User: The target is a phage tail assembly protein from Cyanophyceae.

Target sequence: MPQQEVKFTLPKGLLDPQGNLHRQGSMRLAIGKDELVLQSDRRVVADPAYGVFVMLSQVITQLGELTQVTPELLEQTFLIDFLYLKQLFGNLHPQSIGVSPLGEL

Starting binder: SSEELRRILLRLVREFDEGLDEKIKQGGTVEDLREYFENFLKYIREELEDYSEEVVERFESFFRRYFEYFMFFPDDDFLNQ

Co-folded model of the target and the binder:
Amino acid sequence: MPQQEVKFTLPKGLLDPQGNLHRQGSMRLAIGKDELVLQSDRRVVADPAYGVFVMLSQVITQLGELTQVTPELLEQTFLIDFLYLKQLFGNLHPQSIGVSPLGEL
Amino acid sequence: SSEELRRILLRLVREFDEGLDEKIKQGGTVEDLREYFENFLKYIREELEDYSEEVVERFESFFRRYFEYFMFFPDDDFLNQ
Repeated sequence: MPQQEVKFTLPKGLLDPQGNLHRQGSMRLAIGKDELVLQSDRRVVADPAYGVFVMLSQVITQLGELTQVTPELLEQTFLIDFLYLKQLFGNLHPQSIGVSPLGEL
Repeated sequence: SSEELRRILLRLVREFDEGLDEKIKQGGTVEDLREYFENFLKYIREELEDYSEEVVERFESFFRRYFEYFMFFPDDDFLNQ
């Protein structure tokens, strides 16, 4: 049972294959199991950038009328919606900040 | 020279960031961003045609890590657009 869950509304909305727009959803906190799922995903091993789609698909508990939010569905989102979800995730996990390579300049 | 390469890298970062901003403003999708990134890597090779493969690979590695960082952790400057 998730203990902390926040409701959200996507700026534009996720358009499913049937043409329905889904904007309102919920996000829970990540738990240790979510990290295990991430670490075992073969696409994440091959491409670490894919990890964001897997993690978001685990923690989004509701999005409109969708029965499941998959990594593949998240790849098709508007960039502004995707960045919104990443920011929301980061706000819920303030100690998960990575290191920017810009400091190498 | 090392200073010349640094100047080129900073310019390319600026160009990459500007293109990202345009994709967001135009209502682009995550898939559009992936295409943009792949095309940007081709552009890097054109810009560095006079340099060794080692230099080209260092630039490509930098931008792959930069893109990876962008995909995982939002840059506040981009999210305030």

All structures and binding effects discussed here are computed, not measured.

The first trial changes F to W at binder position 72, in helix 3, where the phenylalanine touches target P48, A49, G51 and V52. What happens?

Advisor: The variant is predicted to bind far more tightly and becomes the best design so far. W72 keeps target G51 and V52, trades A49 for L38 and M55, and hydrogen-bonds to the P48 backbone. The larger ring probably fills this hydrophobic site better, outweighing binder M71's lost hydrogen bond to target K86.

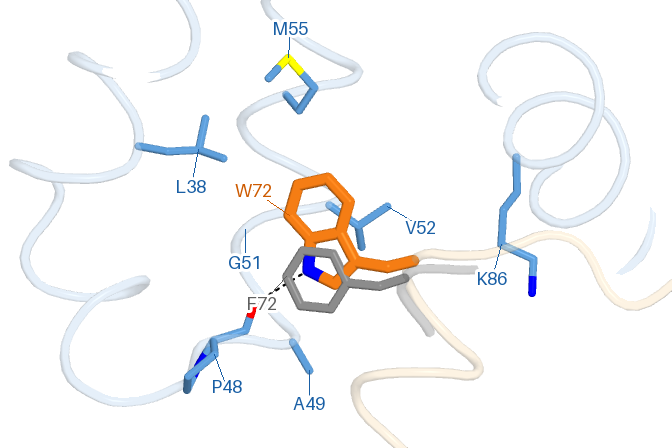
F to W at position 72 near target L38, P48, V52 and M55, with the old side chain gray, the new orange and target residues blue. The close-ups each come from a single predicted structure, whose polar contacts are dashed; the discussion ignores those that don't recur across predictions.

User: What about D to G at binder position 76, a helix 4 residue with no steady target contact?

Advisor: It comes out behind in the prediction and is dropped. Glycine makes no steady contact either, so contacts don't explain this, though its flexibility may loosen the helix.

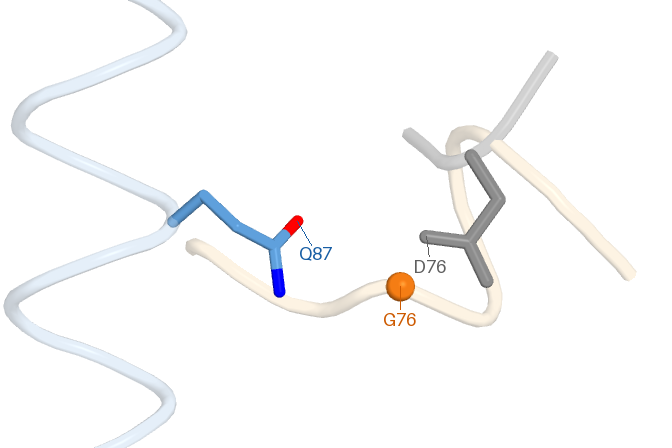
D to G at position 76 near target Q87, with the old binder overlaid on the new pose.

User: Binder helix 3 takes F to A at position 62 and Y to K at position 66. Both rings touch target P101 and L102, and F62 also meets L105.

Advisor: Binding is predicted to be much weaker, so neither stays. Both positions lose steady contact, and binder L10, Y69 and F73 each lose a contact too. The nonpolar patch probably needs broad side chains, though the two effects can't be separated.

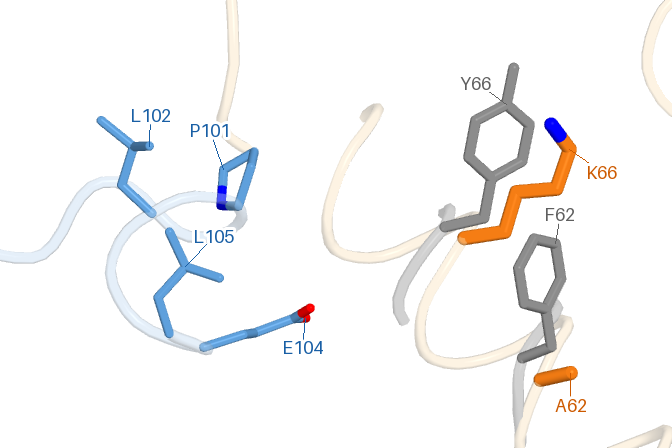
F to A at position 62 and Y to K at position 66, beside target P101, L102 and L105.

User: And F to W at position 62 with Y to W at position 66, against that same patch?

Advisor: The prediction is essentially unchanged, and neither is kept. The tryptophans preserve the old rings' contacts, and W62 hydrogen-bonds to the target P101 backbone, while binder R65 leaves P101. The smaller aromatics apparently cover the patch adequately.

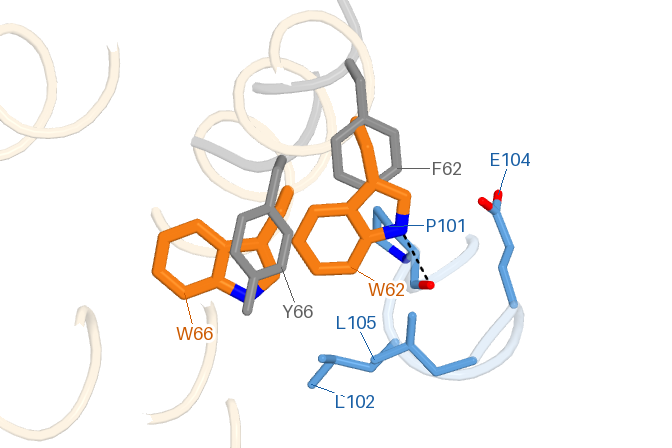
F to W at position 62 and Y to W at position 66, beside target P101, L102 and L105.

User: Next come G to Y at position 27 and Y to H at position 66. The binder's loop glycine grazes target K12 and F78, while Y66 rests on P101 and L102.

Advisor: This pair is far less likely to bind, by the model, and is discarded. No reliable binding arrangement emerges, so explanations are tentative: tyrosine may strain the loop, or histidine may be too polar for the patch.

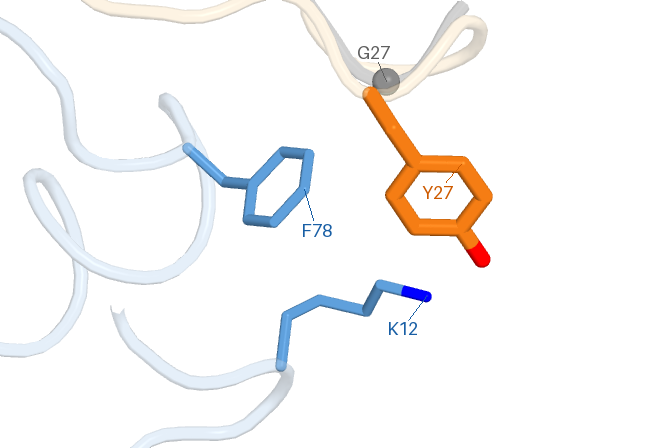
G to Y at position 27, with target K12 and F78.

User: How does M to R at binder position 71 fare? The methionine, in helix 3, nestles against target A49, V52, F53 and F82.

Advisor: It ranks far lower and is set aside. The model cannot place the binder with confidence, plausibly because burying a charge among those hydrophobic residues is costly.

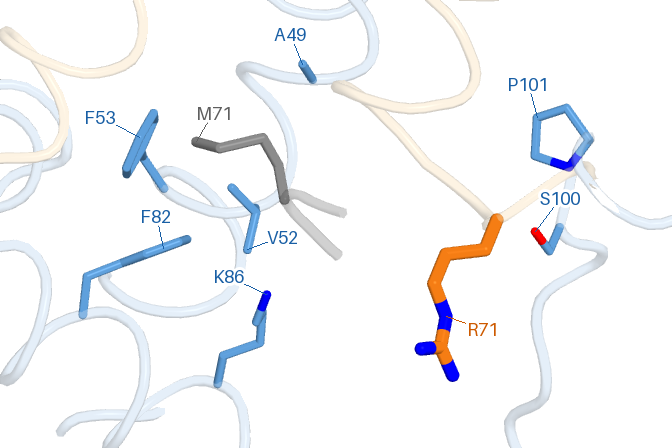
M to R at position 71, overlaid on the earlier pose, with target A49, V52, F53 and F82.

User: Consider G to K at binder loop position 28 and E to S at position 31, in helix 2. Their backbones hydrogen-bond to those of target L79 and E75, respectively.

Advisor: Together they are predicted to improve binding, and both join the best design so far. The backbone bonds persist, and binder T29 gains contact with target Q76. Removing a negative charge near target E75 may help, but neither substitution is tested alone.

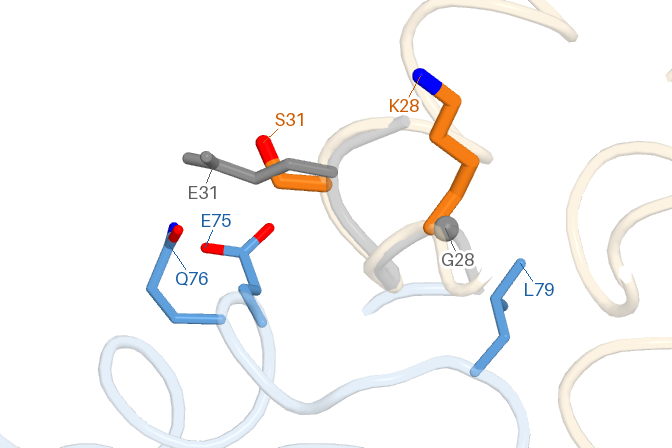
G to K at position 28 and E to S at position 31, with target E75, Q76 and L79.

User: What about W to F at position 72 with F to T at position 73? Binder W72 occupies the target's L38 and M55 site; F73, in the following loop, touches I97 and G98 and hydrogen-bonds through its backbone to K86.

Advisor: The pair comes out far behind in the prediction and is dropped. F72 loses target L38, M55 and the P48 hydrogen bond, while T73 keeps only the K86 bond. Undoing the first trial's gain probably explains at least part of this.

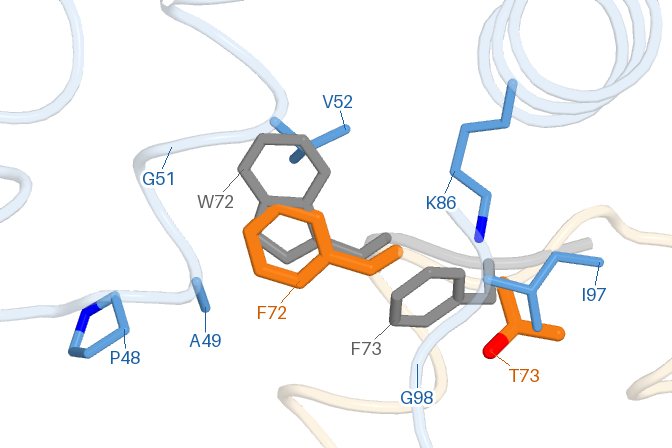
W to F at position 72 and F to T at position 73, with target P48, V52, K86 and I97.

User: Suppose the binder takes Y to T at position 66 and F to R at position 73, replacing the rings on target P101 and L102 and on I97 and G98.

Advisor: That is predicted to impair binding severely, so neither stays. T66 has no steady contact, and R73 retains just the K86 bond. Binder L9, L10 and V13 also lose target L102 or L105, suggesting that this whole edge of the interface loosens.

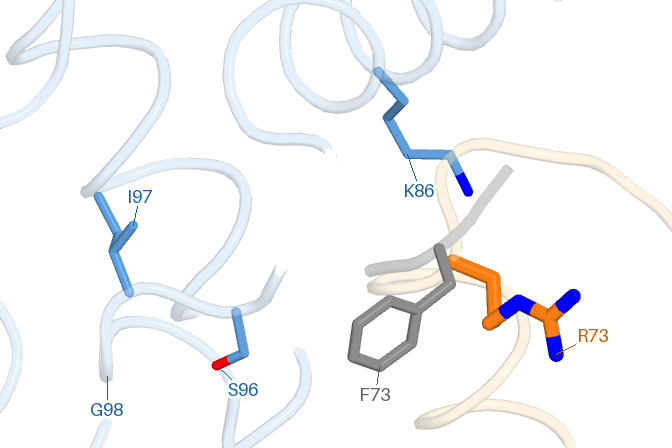
F to R at position 73, with target K86, S96, I97 and G98.

User: Now K to P at position 28 and V to S at position 30. Binder K28 and V30 bond backbone to backbone with target L79 and T77, and the valine, in helix 2, touches F53, E75 and F82.

Advisor: The variant ranks much lower and is discarded. Its placement is uncertain, but either substitution could be responsible: proline lacks a backbone NH to donate, and serine poorly suits two phenylalanines.

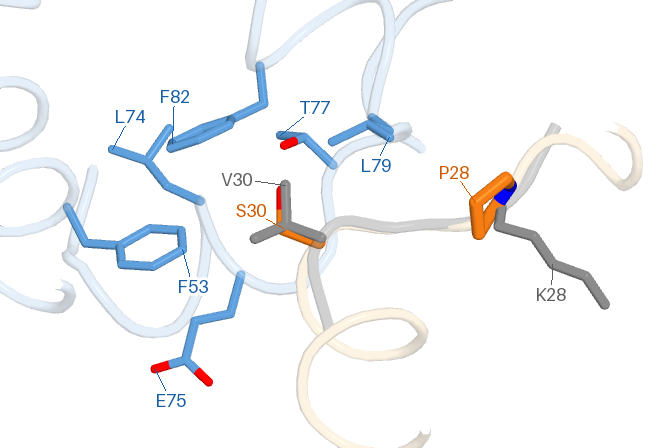
K to P at position 28 and V to S at position 30, with target F53, T77, L79 and F82.

User: What follows from L to R at position 10 and R to M at position 34? Binder L10, in helix 1, touches target L105; R34, in helix 2, touches F53 and forms salt bridges with D47 and E75.

Advisor: The result is more likely to bind, by the model, and becomes the best design so far. R10 still touches target L105, and M34 keeps F53 without the salt bridges. Methionine may suit that aromatic neighbor better, but the contacts don't explain the gain or show which substitution supplies it.

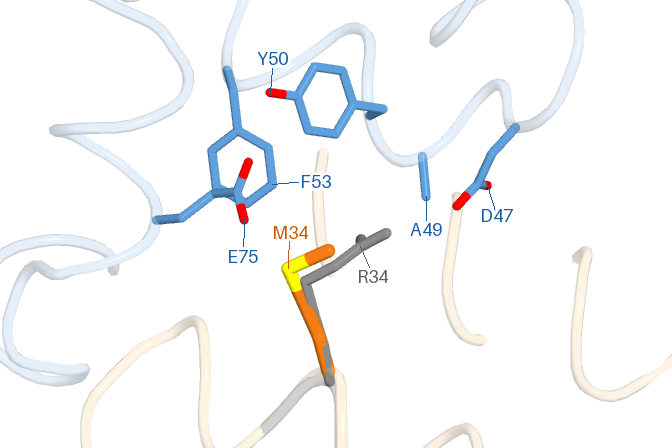
R to M at position 34, with target D47, F53 and E75.

User: Two binder loops change: T to K at position 29, which touches target Q76 and T77, and F to N at position 73, on I97 and G98.

Advisor: The ranking hardly moves, and neither is adopted. K29 adds target F78. N73 keeps the K86 bond, touches S96 and hydrogen-bonds to the I97 backbone, perhaps compensating for the missing ring. Small gains and losses elsewhere may also cancel.

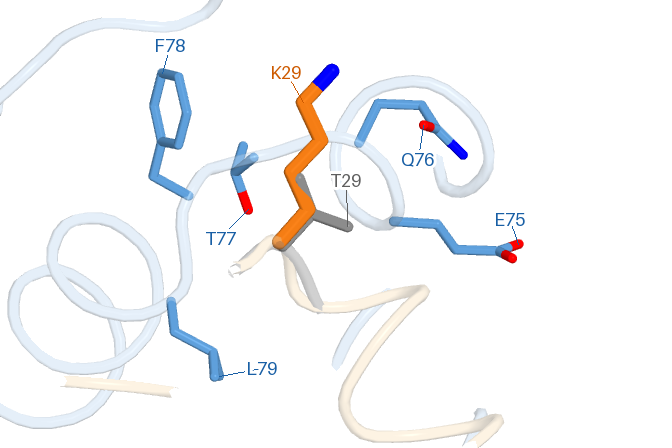
T to K at position 29, with target Q76, T77 and F78.

User: How about I to W at position 24 and F to I at position 62? Binder I24, in helix 1, meets target L79 and L83, while F62 covers P101, L102 and L105.

Advisor: Predicted binding is far weaker, and both are dropped. W24 adds target I80, but I62 only brushes L102. Binder R65 loses its salt bridge to target E104, and binder F70 leaves L83. Losing the ring at 62 is a plausible cause, as is crowding by W24.

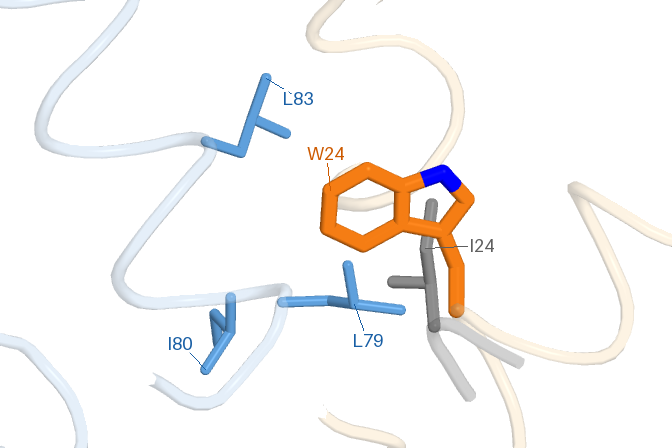
I to W at position 24, with target L79, I80 and L83.

User: And F to Y at binder position 62, on that P101 patch, with F to N at position 73, beside target I97 and G98?

Advisor: They come out about level, so neither is kept. Y62 loses target L102 but retains P101 and L105 and hydrogen-bonds to the P101 backbone. N73 again bonds to the I97 backbone. Position 62 seems to tolerate different aromatics.

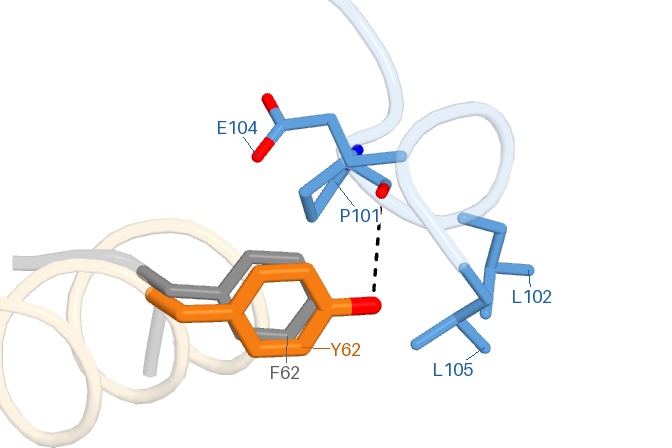
F to Y at position 62, with target P101, L102 and L105.

User: Next is L to V at binder position 9, in helix 1 against target L105, with T to K at position 29, by Q76 and T77.

Advisor: Predicted binding stays about the same, and the pair is left out. V9 still reaches target L105, so the shorter side chain apparently suffices. K29 adds target F78, and binder V30 adds L79, without evident benefit.

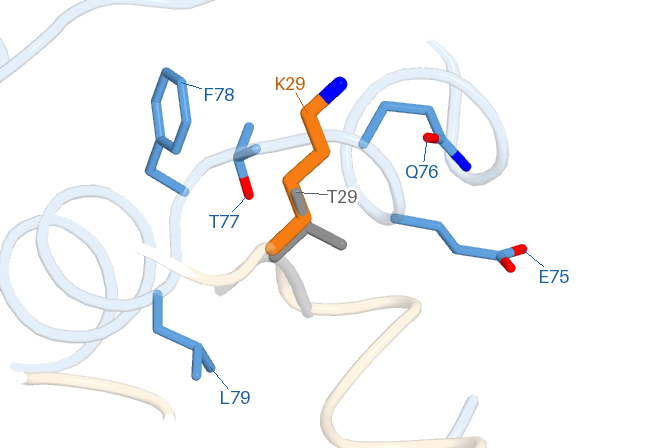
T to K at position 29, beside target Q76, T77 and F78.

User: What if T to K at position 29 accompanies E to R at position 18, a binder helix 1 residue with no steady target contact?

Advisor: It ranks about the same, and neither is retained. R18 makes no steady contact either, which probably explains why reversing its charge matters little. Binder K29 and V30 again add target F78 and L79.

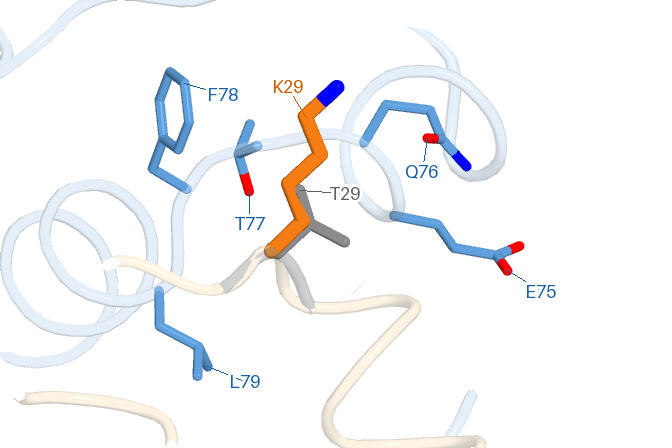
T to K at position 29, with target E75 through L79.

User: Which design is best overall, and what does this target want?

Advisor: The best carries L to R at position 10, G to K at position 28, E to S at position 31, R to M at position 34 and F to W at position 72. It is predicted to bind far more tightly than the starting binder, with a confidently modelled interface.

Final binder: SSEELRRILRRLVREFDEGLDEKIKQGKTVSDLMEYFENFLKYIREELEDYSEEVVERFESFFRRYFEYFMWFPDDDFLNQ

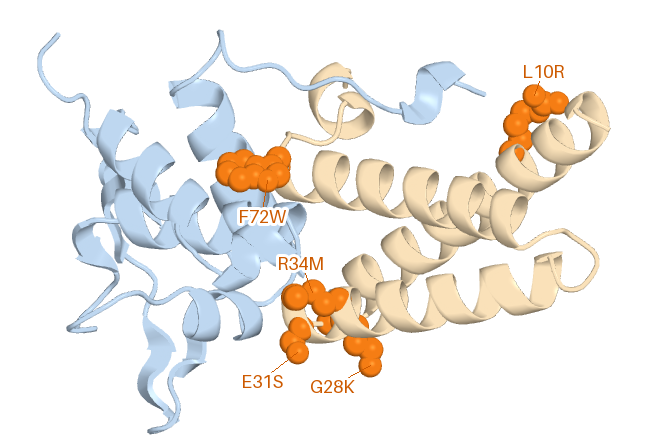
The final complex, with the target pale blue, the binder pale orange and the side chains that differ from the start as orange spheres.

The predictions favor tryptophan at binder position 72, reaching target L38 and M55, and hydrophobic methionine at 71, against V52, F53 and F82. They favor large aromatics at binder 62 and 66 over target P101, L102 and L105, though tryptophans there add nothing. Binder 73 appears to accept phenylalanine or a hydrogen-bonding asparagine.

Around binder positions 28 to 31, they favor intact backbone bonds to target E75, T77 and L79, with valine at 30. Lysine at 28 with serine at 31 helps as a pair, as does arginine at 10 with methionine at 34, so the salt bridges at 34 seem dispensable.

They disfavor arginine at binder 71 and glycine at 76. On the less certain evidence of paired substitutions, they also disfavor giving up the large rings at 62 or 66, and combining proline at 28 with serine at 30.